Side-chain choices for an antibody against a NO VEIN domain protein

The target is a bacterial Protein NO VEIN C-terminal domain-containing protein, possibly just one domain of it. Its binding site consists mostly of strands and loops, with many charged and polar side chains and a few hydrophobic ones.

Target sequence: MLLTAEKSECEKNQKIIVSRDKGSSCQHRAINDKGQSDVRQYQLDGKLVVDETCCDYLVLNDSTKSAYFIELKGSDIRTAVSQLEVTERRFRAELKGYAMFYRIIAKKMRTHELKSNTVRKFQDKYGAKLQYATEKMEERI

The binder is an antibody Fv that starts as: VH: QVQLQESGPGLVKPSQTLSLTCSFSGFSYSISEIDAGWIRQPSGKGLEWLAYINFKKKTDYNPSLKSRLTISKDTSKNQVSLKITSVTAADTAVYFCARDHKGFYDYWGQGTLVTVSS VL: DIQMTQSTSSLSASVGDRVTITCRASQRIFSDIAWYQQKPGKAVKLLIYYGYALQSGVPSRFSGSGSGTDYTLTISSLQQEDFATYFCQQSYSKVWTFGQGTKLEIK

Every structure and effect on binding here is a computed estimate, and none has been measured. Binder residues are labelled VH or VL, and the rest belong to the target. Numbering is sequential along each chain. Each design is compared with the parent, meaning the best design so far.

What is the predicted effect of VH Lys102Gln, in CDR-H3?

Result: A large reduction in binding. In the parent, VH Lys102 forms a salt bridge with Glu9, makes a backbone hydrogen bond with Arg20, and rests against Arg20 and Tyr57. With glutamine, the complex cannot be modelled reliably. Losing the positive charge beside Glu9 is a plausible cause.

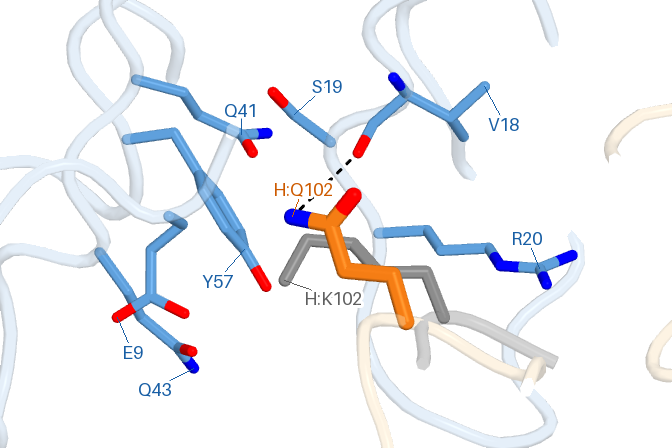
VH Lys102Gln, with the old side chain in gray, the new one in orange, and target residues including Glu9, Arg20 and Tyr57 in blue. Each close-up shows one of several predicted models, with close polar atoms joined by dashes; the text goes by what most predictions agree on, which may be fewer bonds.

Does VH Lys102Asn leave predicted binding unchanged?

Result: No, it falls sharply. Asparagine is neutral like glutamine and shorter still, and again no trustworthy binding arrangement emerges. Polarity alone seems unable to stand in for lysine's charge and reach.

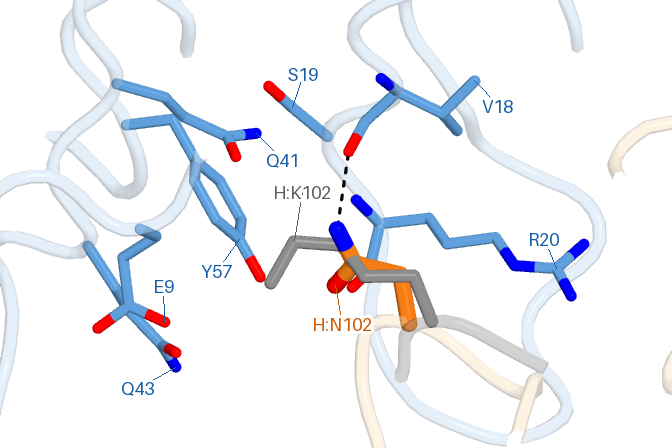
VH Lys102Asn near target Glu9, Arg20 and Tyr57.

With VL Lys94Ser, in CDR-L3, is the binder expected to become less sticky?

Result: No, about equally sticky, so the parent stays. Serine gives up lysine's contact with Gly23 but keeps the backbone hydrogen bond with Lys22, while VH Lys102 gains a hydrogen bond to Gln43. The long, charged side chain appears dispensable at VL position 94.

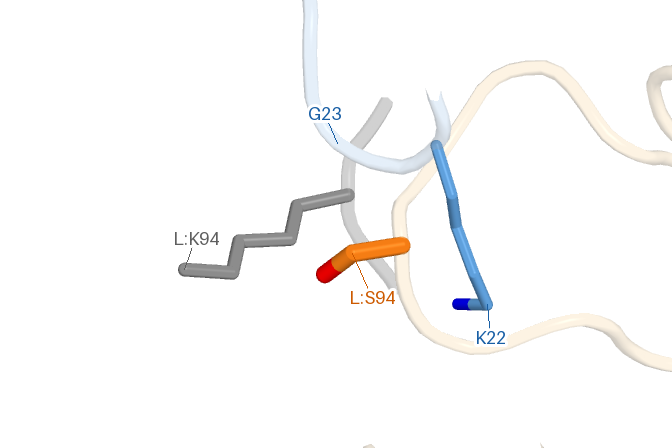
VL Lys94Ser beside target Lys22 and Gly23.

What is the computed outcome of VL Trp96Asp, in CDR-L3?

Result: Much weaker binding. The parent's tryptophan lies against Lys22, whereas the aspartate design has no dependable placement on the target. An acid might seem a natural partner for lysine, but VH Asp60 already fills that role. Lys22 probably needs a ring here to cover its long hydrocarbon stem.

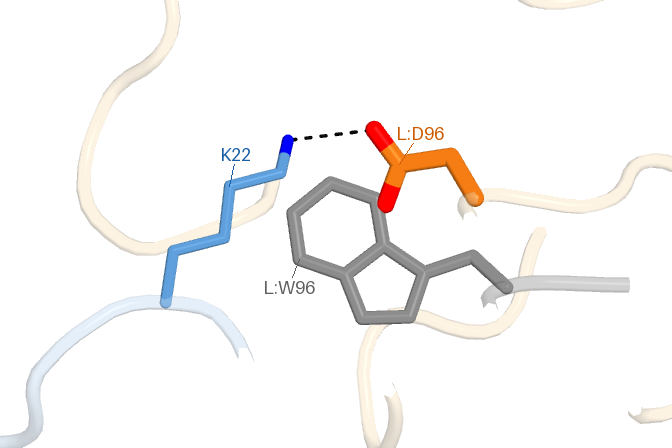
VL Trp96Asp beside target Lys22.

Is modelled binding the same after VH Lys102Val?

Result: No, it drops steeply. Short, hydrophobic valine cannot form the salt bridge with Glu9, and the binder's position becomes uncertain. It shares a lack of charge with glutamine and asparagine, though all are also shorter than lysine, so either property could matter.

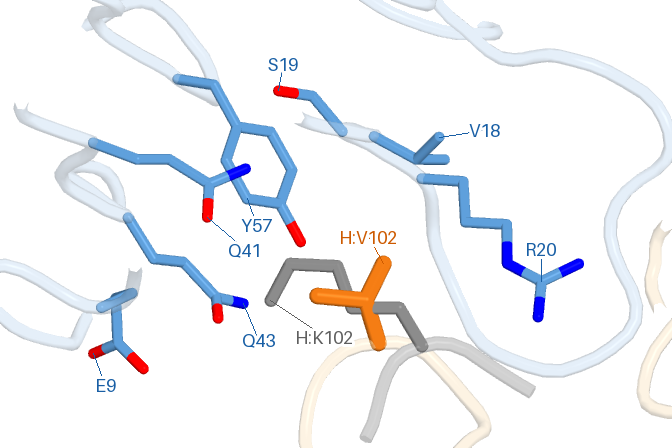
VH Lys102Val with target Glu9, Arg20 and Tyr57.

Does VH His101Lys, in CDR-H3, loosen the binder's predicted grip?

Result: No, it tightens greatly, and this design becomes the parent. Histidine only grazes Glu9, while lysine donates a hydrogen bond to its backbone. VH Lys102 also gains a hydrogen bond to Gln43, and VL Tyr49 settles against Gln14. A flexible, positive side chain probably suits this loop, which carries both Glu9 and Glu11.

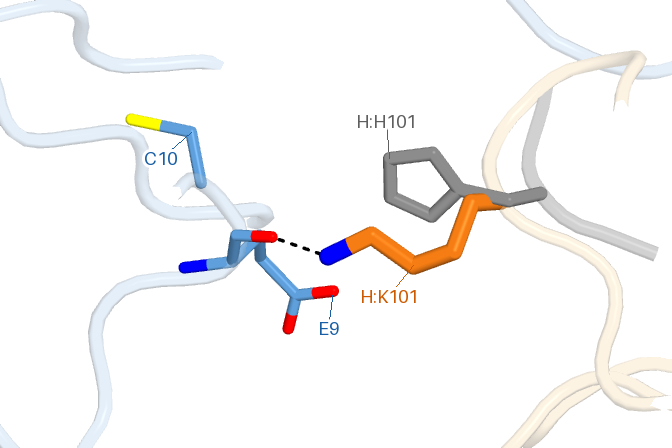
VH His101Lys next to target Glu9 and Cys10.

What does VL Trp96Tyr do to predicted binding?

Result: It improves, and the replacement is carried forward. Tyrosine lies against Lys22 as tryptophan does. A backbone hydrogen bond with Arg29 passes from VL Phe30 to VL Tyr50, while VH Glu33 loses its packing with Lys47, as does VH Trp49 with Lys22. The smaller ring may let the Fv sit more favorably.

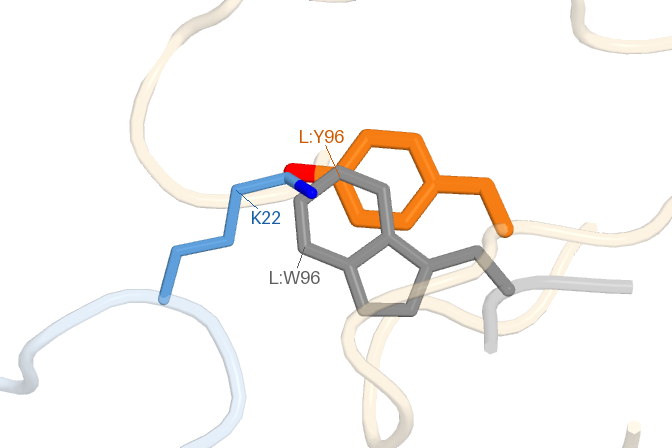
VL Trp96Tyr beside target Lys22.

Does VH Lys101Phe leave computed binding unchanged?

Result: No, it goes far down. Phenylalanine touches Glu9 but cannot hydrogen bond to its backbone. The contacts that accompany lysine, VH Lys102 with Gln43 and VL Tyr49 with Gln14, disappear too. Filling this space seems less useful than supplying a charged donor.

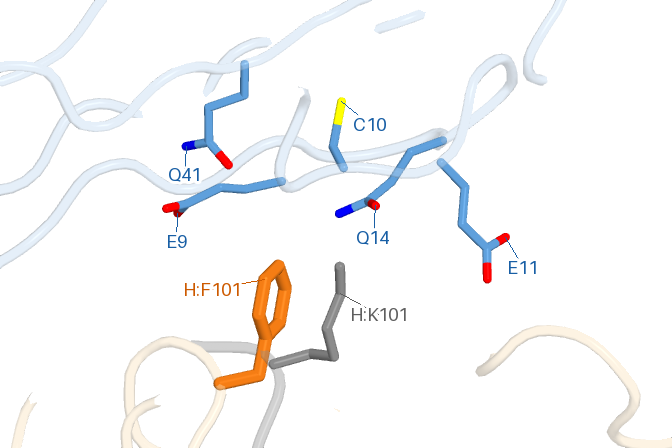
VH Lys101Phe among target Glu9, Glu11, Gln14 and Gln41.

With VH Glu33Asn, in CDR-H1, is the binder predicted to be less sticky?

Result: No, it becomes stickier, giving a new parent. Glutamate has a salt bridge with Lys7 and a backbone hydrogen bond with Lys47. Asparagine loses the bridge, keeps the hydrogen bond and nestles against Lys47. Salt bridges exposed to water often contribute little, so the closer fit may be worth more.

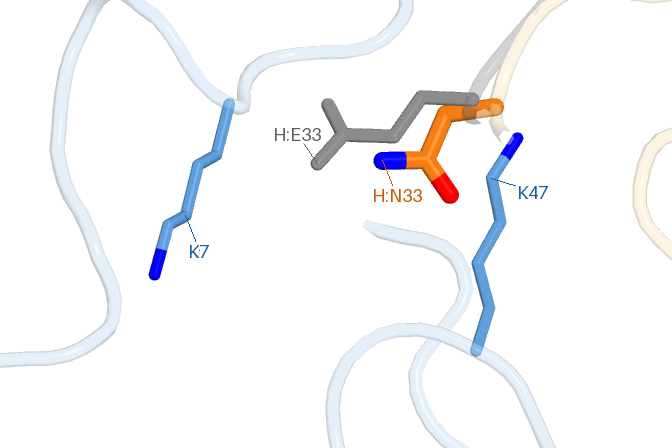
VH Glu33Asn with target Lys7 and Lys47.

What is the expected outcome of VH Lys56Leu, in CDR-H2?

Result: A large loss of binding. Lysine lies against Gly46, which leucine hardly reaches. Farther away, VH Lys102 trades contact with Gln41 for Tyr57, and VL Tyr49 leaves Gln14. A shorter, branched side chain may follow this target loop poorly, though the lost charge could also matter.

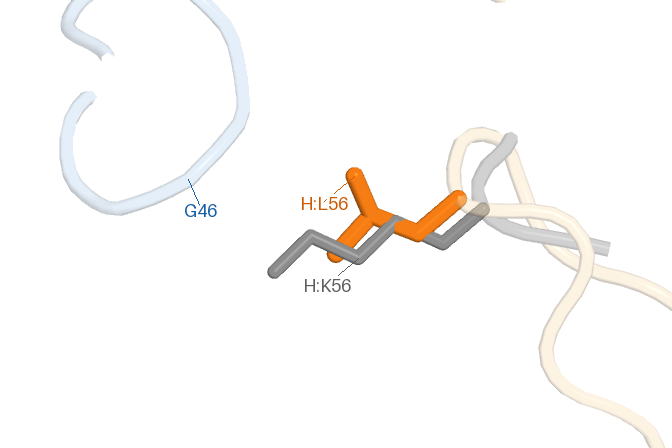
VH Lys56Leu near target Gly46.

Does predicted binding hold steady with VL Tyr96Trp, which restores the starting residue?

Result: No, it falls a long way. Either ring contacts Lys22, but with tryptophan VL Tyr92 loses its backbone hydrogen bond with Arg20, and VH Lys102 shifts from Gln41 to Tyr57. Tyrosine is thus preferred in both backgrounds, perhaps because the bulkier ring disturbs its neighbors.

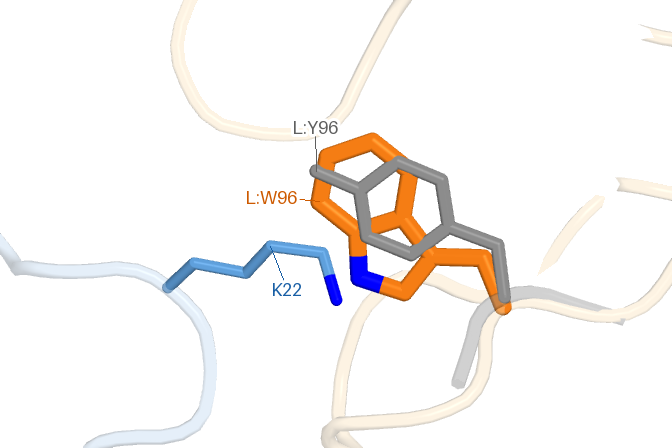
VL Tyr96Trp beside target Lys22.

Does VL Tyr50Phe, in CDR-L2, make the modelled binder less sticky?

Result: Yes, far less. Phenylalanine still covers Ile16 and Val18 and adds contact with Arg20, but the backbone hydrogen bond with Arg29 is gone. Hydrogen bonds around Arg20 rearrange, and contacts with Gln14 and Gln41 are lost. Since only a hydroxyl is removed, that group probably helps hold the interface in register.

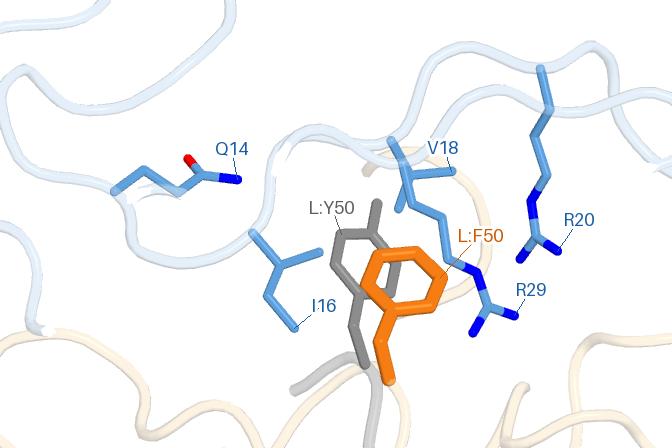
VL Tyr50Phe with target Ile16, Val18, Arg20 and Arg29.

What is the predicted effect of the framework replacement VL Tyr49Arg?

Result: Binding is greatly reduced. Tyrosine leans on Gln14 and hydrogen bonds to the backbone of Lys15. Arginine keeps the Gln14 contact but exchanges that bond for a salt bridge with Glu11. Meanwhile, the salt bridge with Glu9 moves from VH Lys102 to VH Lys101. The new charge pairs apparently fail to repay what they displace.

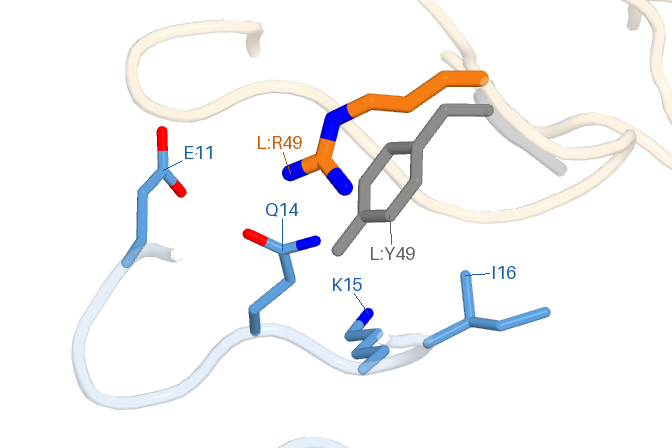
VL Tyr49Arg near target Glu11, Gln14 and Lys15.

Does VL Ala53Leu, in CDR-L2, leave expected binding unchanged?

Result: No, it declines severely. Alanine fits against Ile16, and the leucine design yields no reliable complex to inspect. Leucine is also hydrophobic, so the likely trouble is too little room.

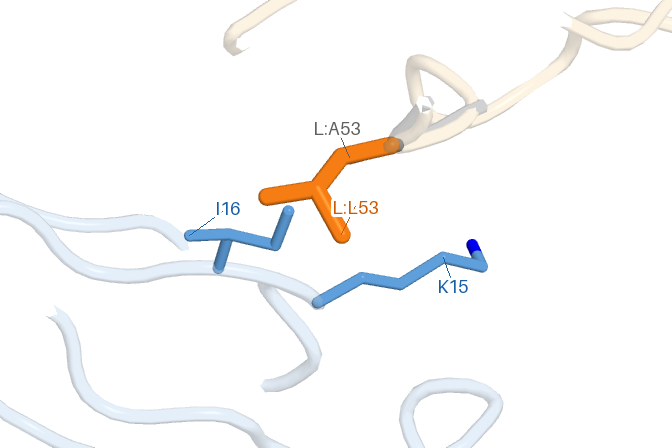
VL Ala53Leu overlaid on the parent's pose, with target Lys15 and Ile16.

With VL Lys94Thr, is the binder predicted to hold less tightly?

Result: Yes, less tightly. The backbone hydrogen bond with Lys22 survives, so the contacts do not explain the decline. Threonine's branching may suit the loop less well than serine or lysine, although the serine design has a different parent.

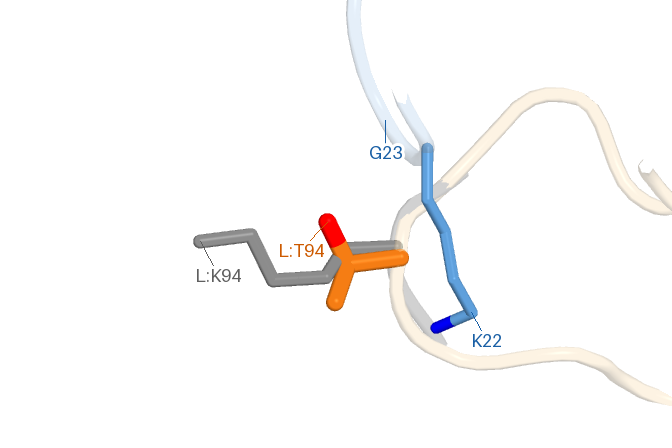
VL Lys94Thr beside target Lys22 and Gly23.

The best design overall combines VH Glu33Asn, VH His101Lys and VL Trp96Tyr, and is predicted to bind far better than the starting Fv.

Its sequence is: VH: QVQLQESGPGLVKPSQTLSLTCSFSGFSYSISNIDAGWIRQPSGKGLEWLAYINFKKKTDYNPSLKSRLTISKDTSKNQVSLKITSVTAADTAVYFCARDKKGFYDYWGQGTLVTVSS VL: DIQMTQSTSSLSASVGDRVTITCRASQRIFSDIAWYQQKPGKAVKLLIYYGYALQSGVPSRFSGSGSGTDYTLTISSLQQEDFATYFCQQSYSKVYTFGQGTKLEIK

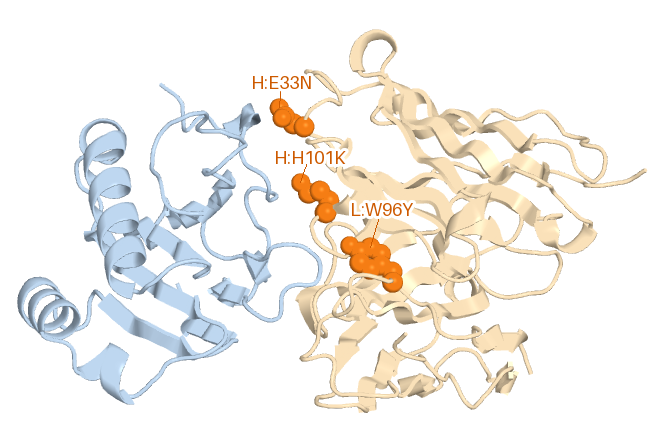
The final complex, with the target in pale blue, the binder in pale orange, and side chains that differ from the start as orange spheres.

Against this target, the predictions favor lysines at VH 101 and 102, facing the acidic loop around Glu9. They favor tyrosines at VL 49 and 50, where ring contacts combine with hydrogen bonds, and at VL 96 against Lys22. VH 33 does better with asparagine than glutamate, VH 56 with lysine than leucine, and VL 53 with alanine than leucine. VL 94 accepts lysine or serine. The salt bridges from VH Asp60 to Lys22 and from VL Asp32 to Arg20 and Arg29 remain in the best design, though no replacement tests them.

The predictions argue against neutral residues in place of the CDR-H3 lysines, removing the VL 96 ring or the VL 50 hydroxyl, threonine at VL 94, and extra bulk beside Ile16. They also give no reason to trade a well-placed hydrogen bond, such as that of VL Tyr49, for another salt bridge.